The target is a DUF1330 domain-containing protein from Gordonia sp.

Target sequence: MELCCLIWATQGNAEGATEYEDEVLALLPDYGGEVVARAIGPGLDDMPHETQFLRLPDQQSLDAYLGDPRRLELNDQREELIERTIVYPVRVTGHR

Starting binder: SLRERALEILREAVRDAREDPEGAREIAVDALGRLARLYEEEGISSRFANSVAYYYQYLSSAEDPEIGNRAAAEILEWLLRRLEQ

All structures and binding effects described here come from computation rather than experiment.

## Step 1: Trp78Lys

The binder's Trp78, in helix 4, rests against the target's Asn75, Asp76 and Glu79 and hydrogen-bonds to Asp76. Mutation to lysine brings a predicted loss. No reliable binding mode emerges, which suggests that a positive charge cannot replace the broad ring, even beside two acids.

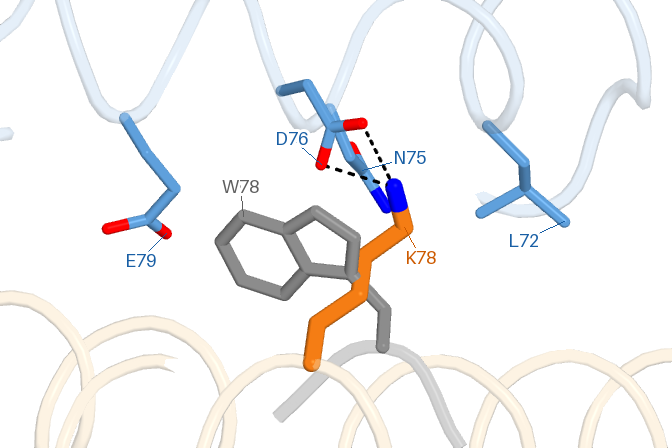
Trp78Lys near the target's Asn75, Asp76 and Glu79, with the old side chain gray, the new one orange and target residues blue. In every panel, a dashed line is a polar contact in that particular model; the discussion ignores those that don't recur across predictions.

## Step 2: Ala71Gly

Ala71, in the same binder helix, only grazes the target's Gly67 and Leu72. Removing its methyl group gives a predicted loss. Glycine still brushes Leu72, but the binder's Tyr58 loses its contacts with target Asp63. Glycine's flexibility may unsettle the helix.

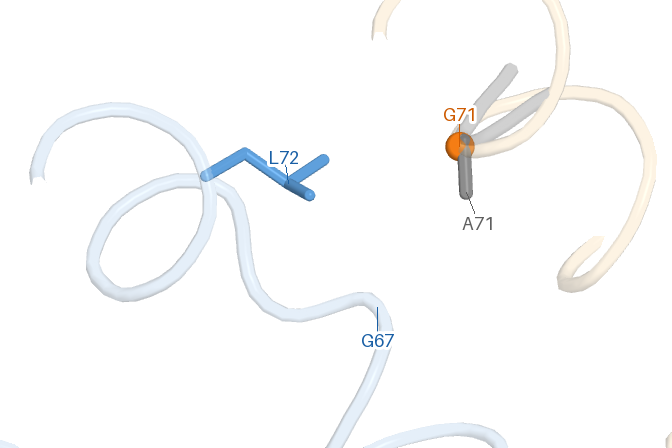
Ala71Gly beside the target's Gly67 and Leu72.

## Step 3: Arg81Tyr

Further along helix 4, the binder's Arg81 forms a salt bridge with target Asp76. Tyrosine here causes a large predicted loss. The complex cannot be placed with confidence, perhaps because a rigid, neutral ring suits this acidic spot poorly.

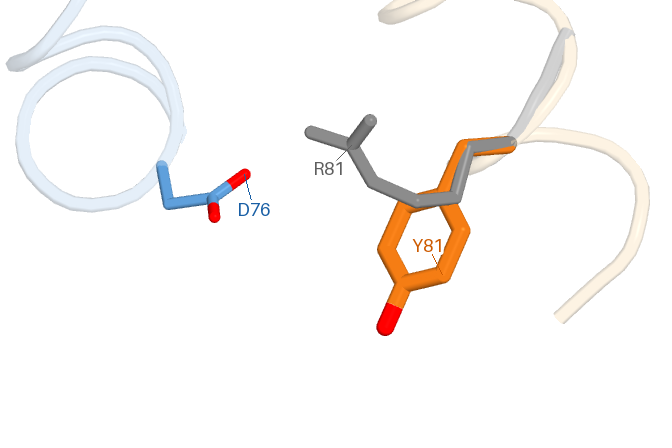
Arg81Tyr near target Asp76, with the variant laid onto the earlier design's pose.

## Step 4: Ser61Tyr

Ser61, in binder helix 3, lies at the fringe of the target's Gln59 and Asp63. The mutation to tyrosine produces a large predicted loss. No dependable pose is found, and the ring may simply be too big for the space.

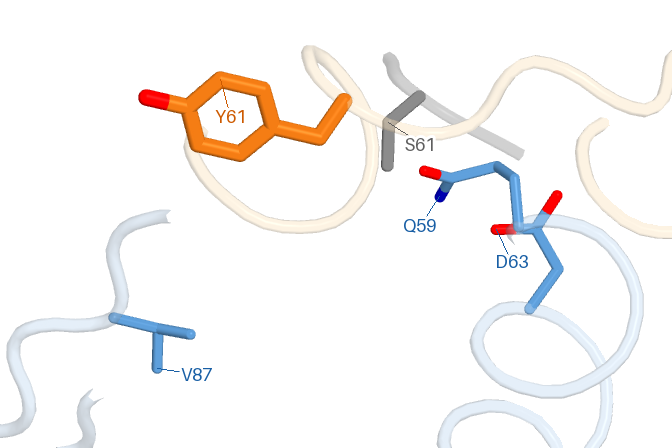
Ser61Tyr with the target's Gln59, Asp63 and Val87.

## Step 5: Ser51Asn

The binder's Ser51, also in helix 3, hydrogen-bonds to target Glu79. Asparagine yields a predicted gain and enters the baseline. It bonds to target Arg78 instead, while the binder's Arg47 adds packing against target Glu83. The longer amide probably reaches a partner that serine cannot.

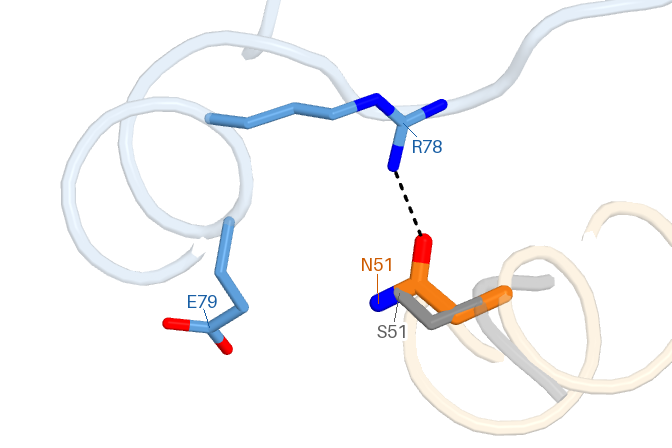
Ser51Asn beside the target's Arg78 and Glu79.

## Step 6: Ser61Ala

This mutation removes the hydroxyl from binder Ser61, which lightly touches the target's Gln59 and Asp63. A predicted loss follows. Although the alanine backbone bonds to Gln59, the binder's Tyr58 and Ile75 lose packing. With both a larger and a smaller replacement faring worse, serine's combination of small size and polarity may matter.

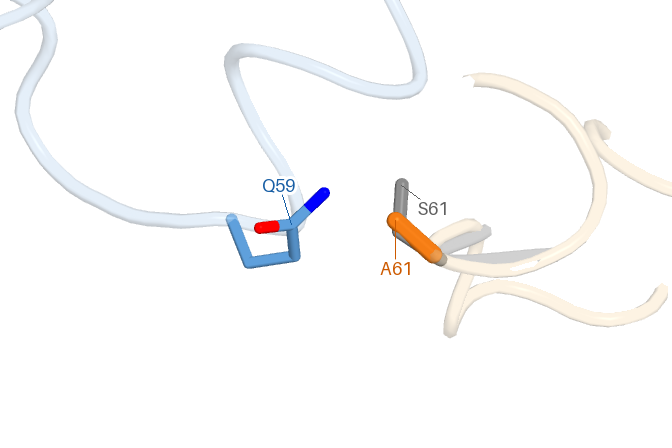
Ser61Ala next to target Gln59.

## Step 7: Tyr55Leu

From helix 3, the binder's Tyr55 hydrogen-bonds to target Asn75. Leucine leads to a large predicted loss, with no trustworthy pose. It is shorter and has no polar group, so it presumably cannot keep the link to Asn75.

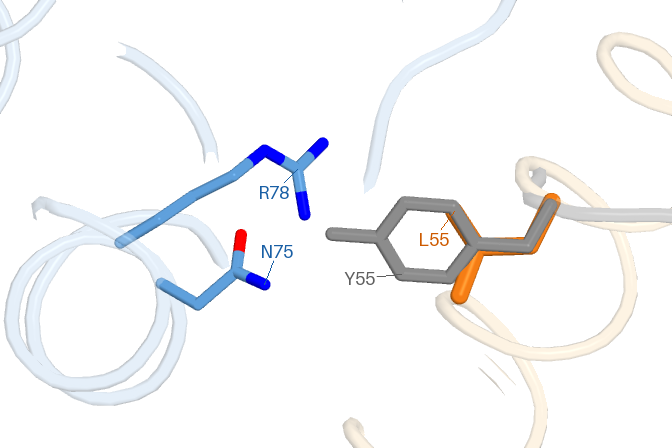
Tyr55Leu near the target's Asn75 and Arg78.

## Step 8: Trp78Lys with Asn51

In the current baseline, binder Trp78 covers the target's Asn75 and Glu79 and bonds to Asp76. Lysine here gives a large predicted loss. It forms salt bridges with both acids, but the binder shifts, and its Tyr54 loses contact with the target's Arg71 and Thr85. The new charge pairs apparently do not repay that disruption.

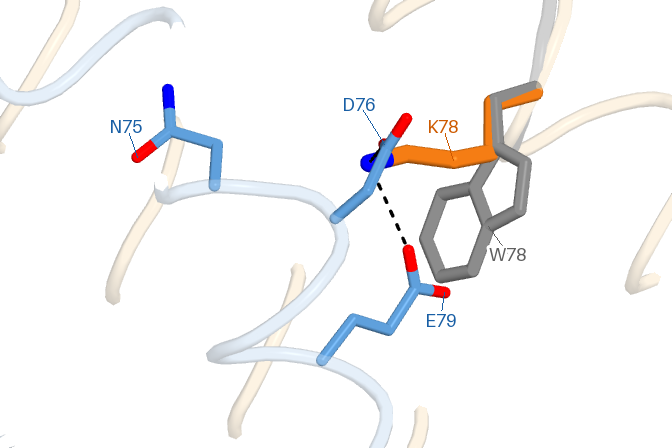
Trp78Lys with the target's Asn75, Asp76 and Glu79, the old binder laid onto the new pose.

## Step 9: Tyr54Val

Tyr54, in binder helix 3, hydrogen-bonds to target Arg71 and lies against Arg78 and Thr85. The result with valine is a large predicted loss. The binder has no convincing placement, probably because valine supplies neither the ring's surface nor its hydroxyl.

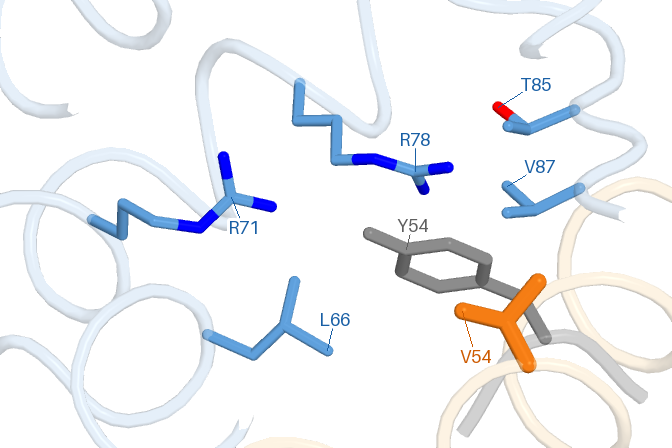
Tyr54Val among the target's Leu66, Arg71, Arg78, Thr85 and Val87.

## Step 10: Asn50Glu

One turn earlier, the binder's Asn50 bonds to the backbone of target Glu83 and leans on Arg84. A large predicted loss accompanies the mutation to glutamate. The new side chain only skims this target strand, and binder Arg47 loses packing on the target's Thr10 and Glu79. A carboxylate cannot donate a hydrogen bond as an amide can, and Glu83 may also repel it.

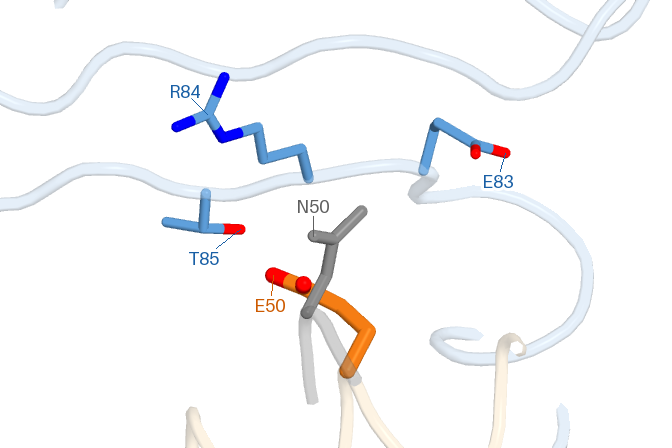
Asn50Glu beside the target's Glu83, Arg84 and Thr85.

## Step 11: Tyr54Glu

Glutamate replaces binder Tyr54, the ring that contacts the target's Arg71, Arg78 and Thr85. This is a large predicted loss, and the pose is uncertain. Two nearby arginines might seem to invite an acid, but together with valine the result suggests that the site needs a long aromatic side chain.

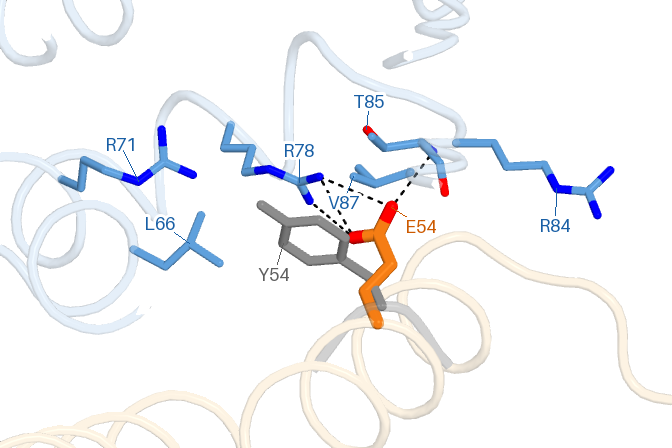
Tyr54Glu near the target's Arg71, Arg78 and Thr85.

## Step 12: Glu63Asp

In the loop between helices 3 and 4, binder Glu63 rests on target Gln59, and its backbone bonds to target Asp63. Shortening it to aspartate brings a predicted loss. The backbone bond survives, but the packing on Gln59 disappears, as does that of binder Ile75 on target Leu72. Since the charge is unchanged, reach is the likely difference.

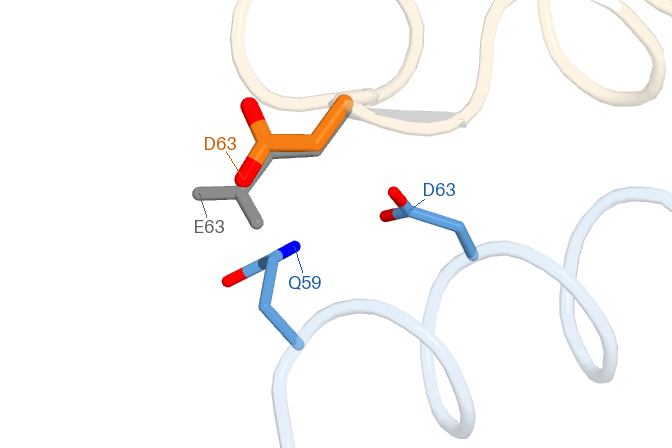
Binder Glu63Asp with the target's Gln59 and Asp63.

## Step 13: Tyr58Met

The binder's Tyr58, in helix 3, lies against the target's Asp63, Leu66 and Gly67 and bonds to the backbones of Asp63 and Gly67. Methionine gives a predicted gain and is carried forward. It packs only on Leu66, but binder Ser61 gains a backbone bond to target Gln59, and binder Asp64 meets target Asp63. The slimmer side chain may let the neighbouring loop settle closer.

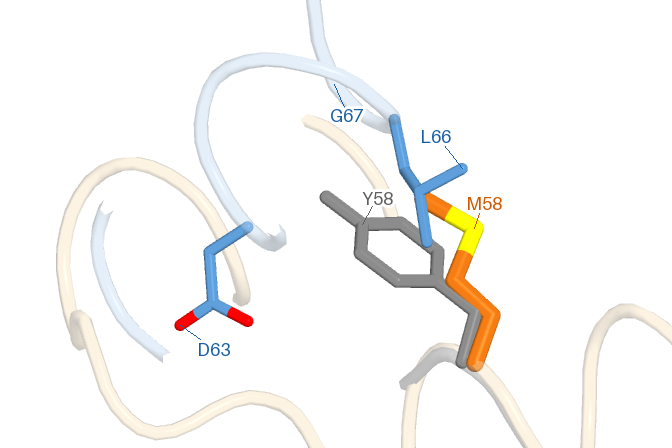
Tyr58Met beside the target's Asp63, Leu66 and Gly67.

## Step 14: Tyr55Ser

Serine replaces binder Tyr55, the hydrogen-bond partner of target Asn75. The outcome is a large predicted loss. Serine makes no lasting contact, and binder Tyr54 loses its bond to target Arg71. Taken with leucine, this suggests that the position needs both a polar tip and the length to deliver it.

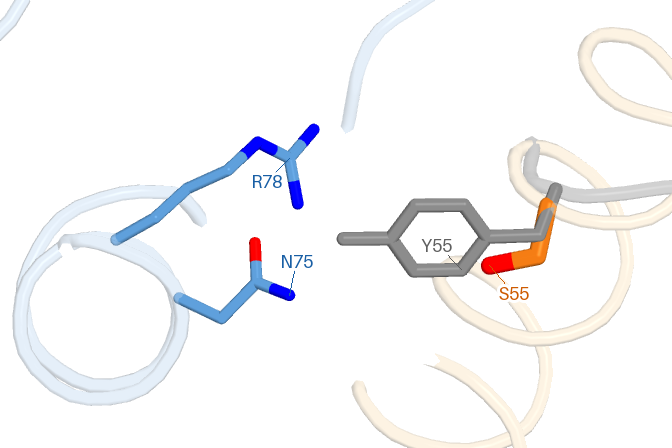
Tyr55Ser near the target's Asn75 and Arg78.

## Step 15: Met58Val

Binder Met58 packs against target Leu66. Mutating it to valine causes a large predicted loss. Valine still touches Leu66, so the contacts do not explain the result. Its short, branched shape may fill the site less well than methionine or tyrosine, and it is generally less comfortable in a helix.

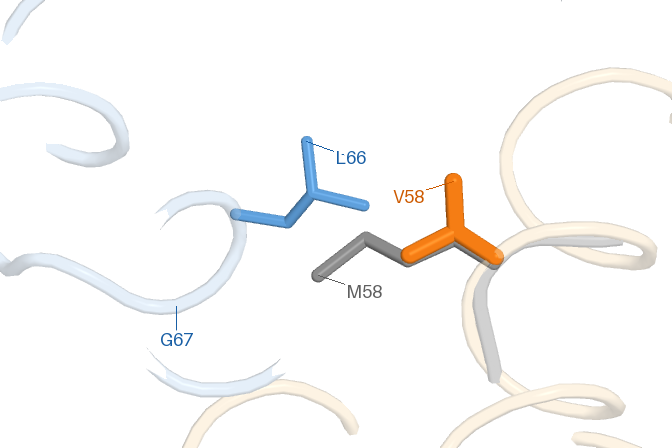
Met58Val with the target's Leu66 and Gly67.

## Step 16: Ala62Met

Ala62, in the binder's loop, makes only glancing contact with the target's Gln59 and Asp63. Methionine produces a predicted gain and joins the baseline. It packs on the target's Asp63 and Leu66, while binder Asp64 adds packing on target Gln60 and binder Ile75 returns to target Leu72. The longer chain probably fills vacant space beside Met58.

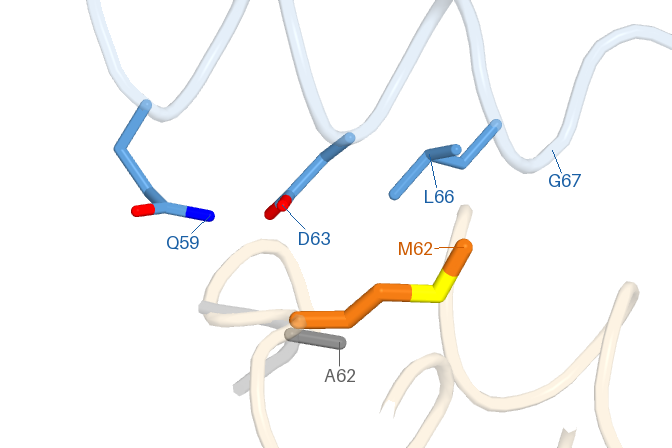
Ala62Met among the target's Gln59, Asp63, Leu66 and Gly67.

## Step 17: Trp78Lys with Met58 and Met62

Binder Trp78 still lies on the target's Asn75 and Glu79 and bonds to Asp76. In this setting lysine brings a large predicted loss. It touches all three and pairs with Asp76, yet the binder's Tyr55 and Gln57 lose their hydrogen bonds to the target's Asn75 and Val87. The tryptophan ring seems to help hold the wider interface in register.

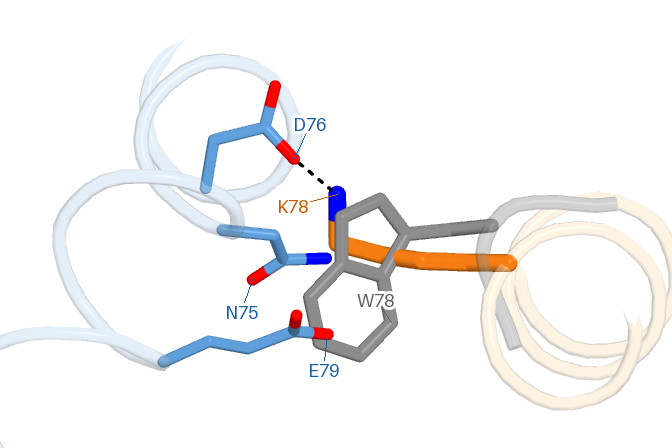
Trp78Lys beside the target's Asn75, Asp76 and Glu79.

## Step 18: Asp64Asn

The binder's loop residue Asp64 packs against and hydrogen-bonds to the target's Gln60 and Asp63, using its backbone for the bond to Asp63. Asparagine leaves predicted binding essentially unchanged, and the baseline keeps aspartate. All these contacts persist, so shape appears to count for more than charge here.

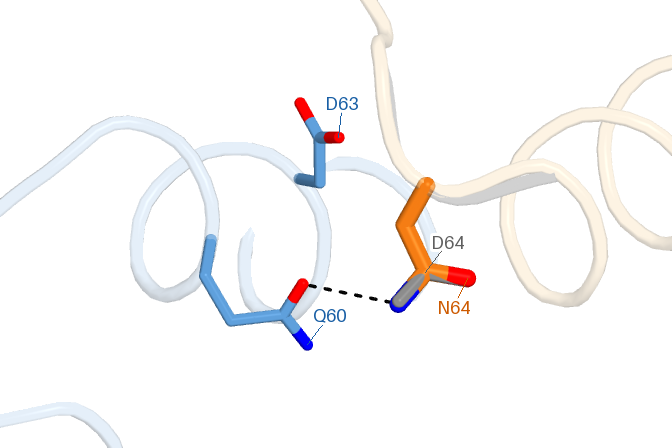
Asp64Asn next to the target's Gln60 and Asp63.

## What the target wants

The best design carries Ser51Asn, Tyr58Met and Ala62Met. It shows a large predicted gain over the start, and its interface is modelled with confidence.

Final binder: SLRERALEILREAVRDAREDPEGAREIAVDALGRLARLYEEEGISSRFANNVAYYYQMLSSMEDPEIGNRAAAEILEWLLRRLEQ

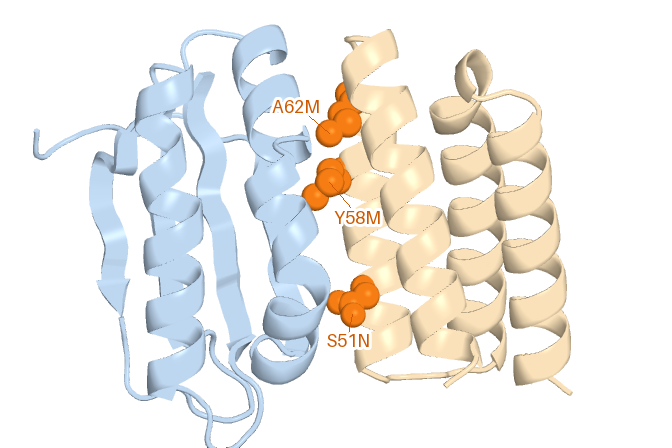
The final complex, with the target pale blue, the binder pale orange and the side chains that differ from the start as orange spheres.

Along binder helix 3, the predictions favor neutral amides at positions 50 and 51, facing the target's Glu83 backbone and Arg78. They favor tyrosines at 54 and 55, whose rings carry hydroxyls out to the target's Arg71 and Asn75. Flexible, nonpolar methionines at binder positions 58 and 62 cover target Leu66. Nearby, the binder does best with serine at 61 and glutamate at 63, while 64 accepts aspartate or asparagine.

In helix 4, the predictions favor alanine over glycine at 71 and tryptophan at 78, against the target's Asn75, Asp76 and Glu79. Arginine is preferred to tyrosine at 81, although its salt bridge is not among the final contacts. The binder's Arg47 and Arg82 pair with the target's Glu83 and Glu79, respectively, but neither was varied.

The predictions argue against bulk at 61, an acid at 50, shorter side chains at 54, 55 or 63, and valine at 58. They also argue against trading the rings at 54 and 78 for charges, however complementary the target's surface looks.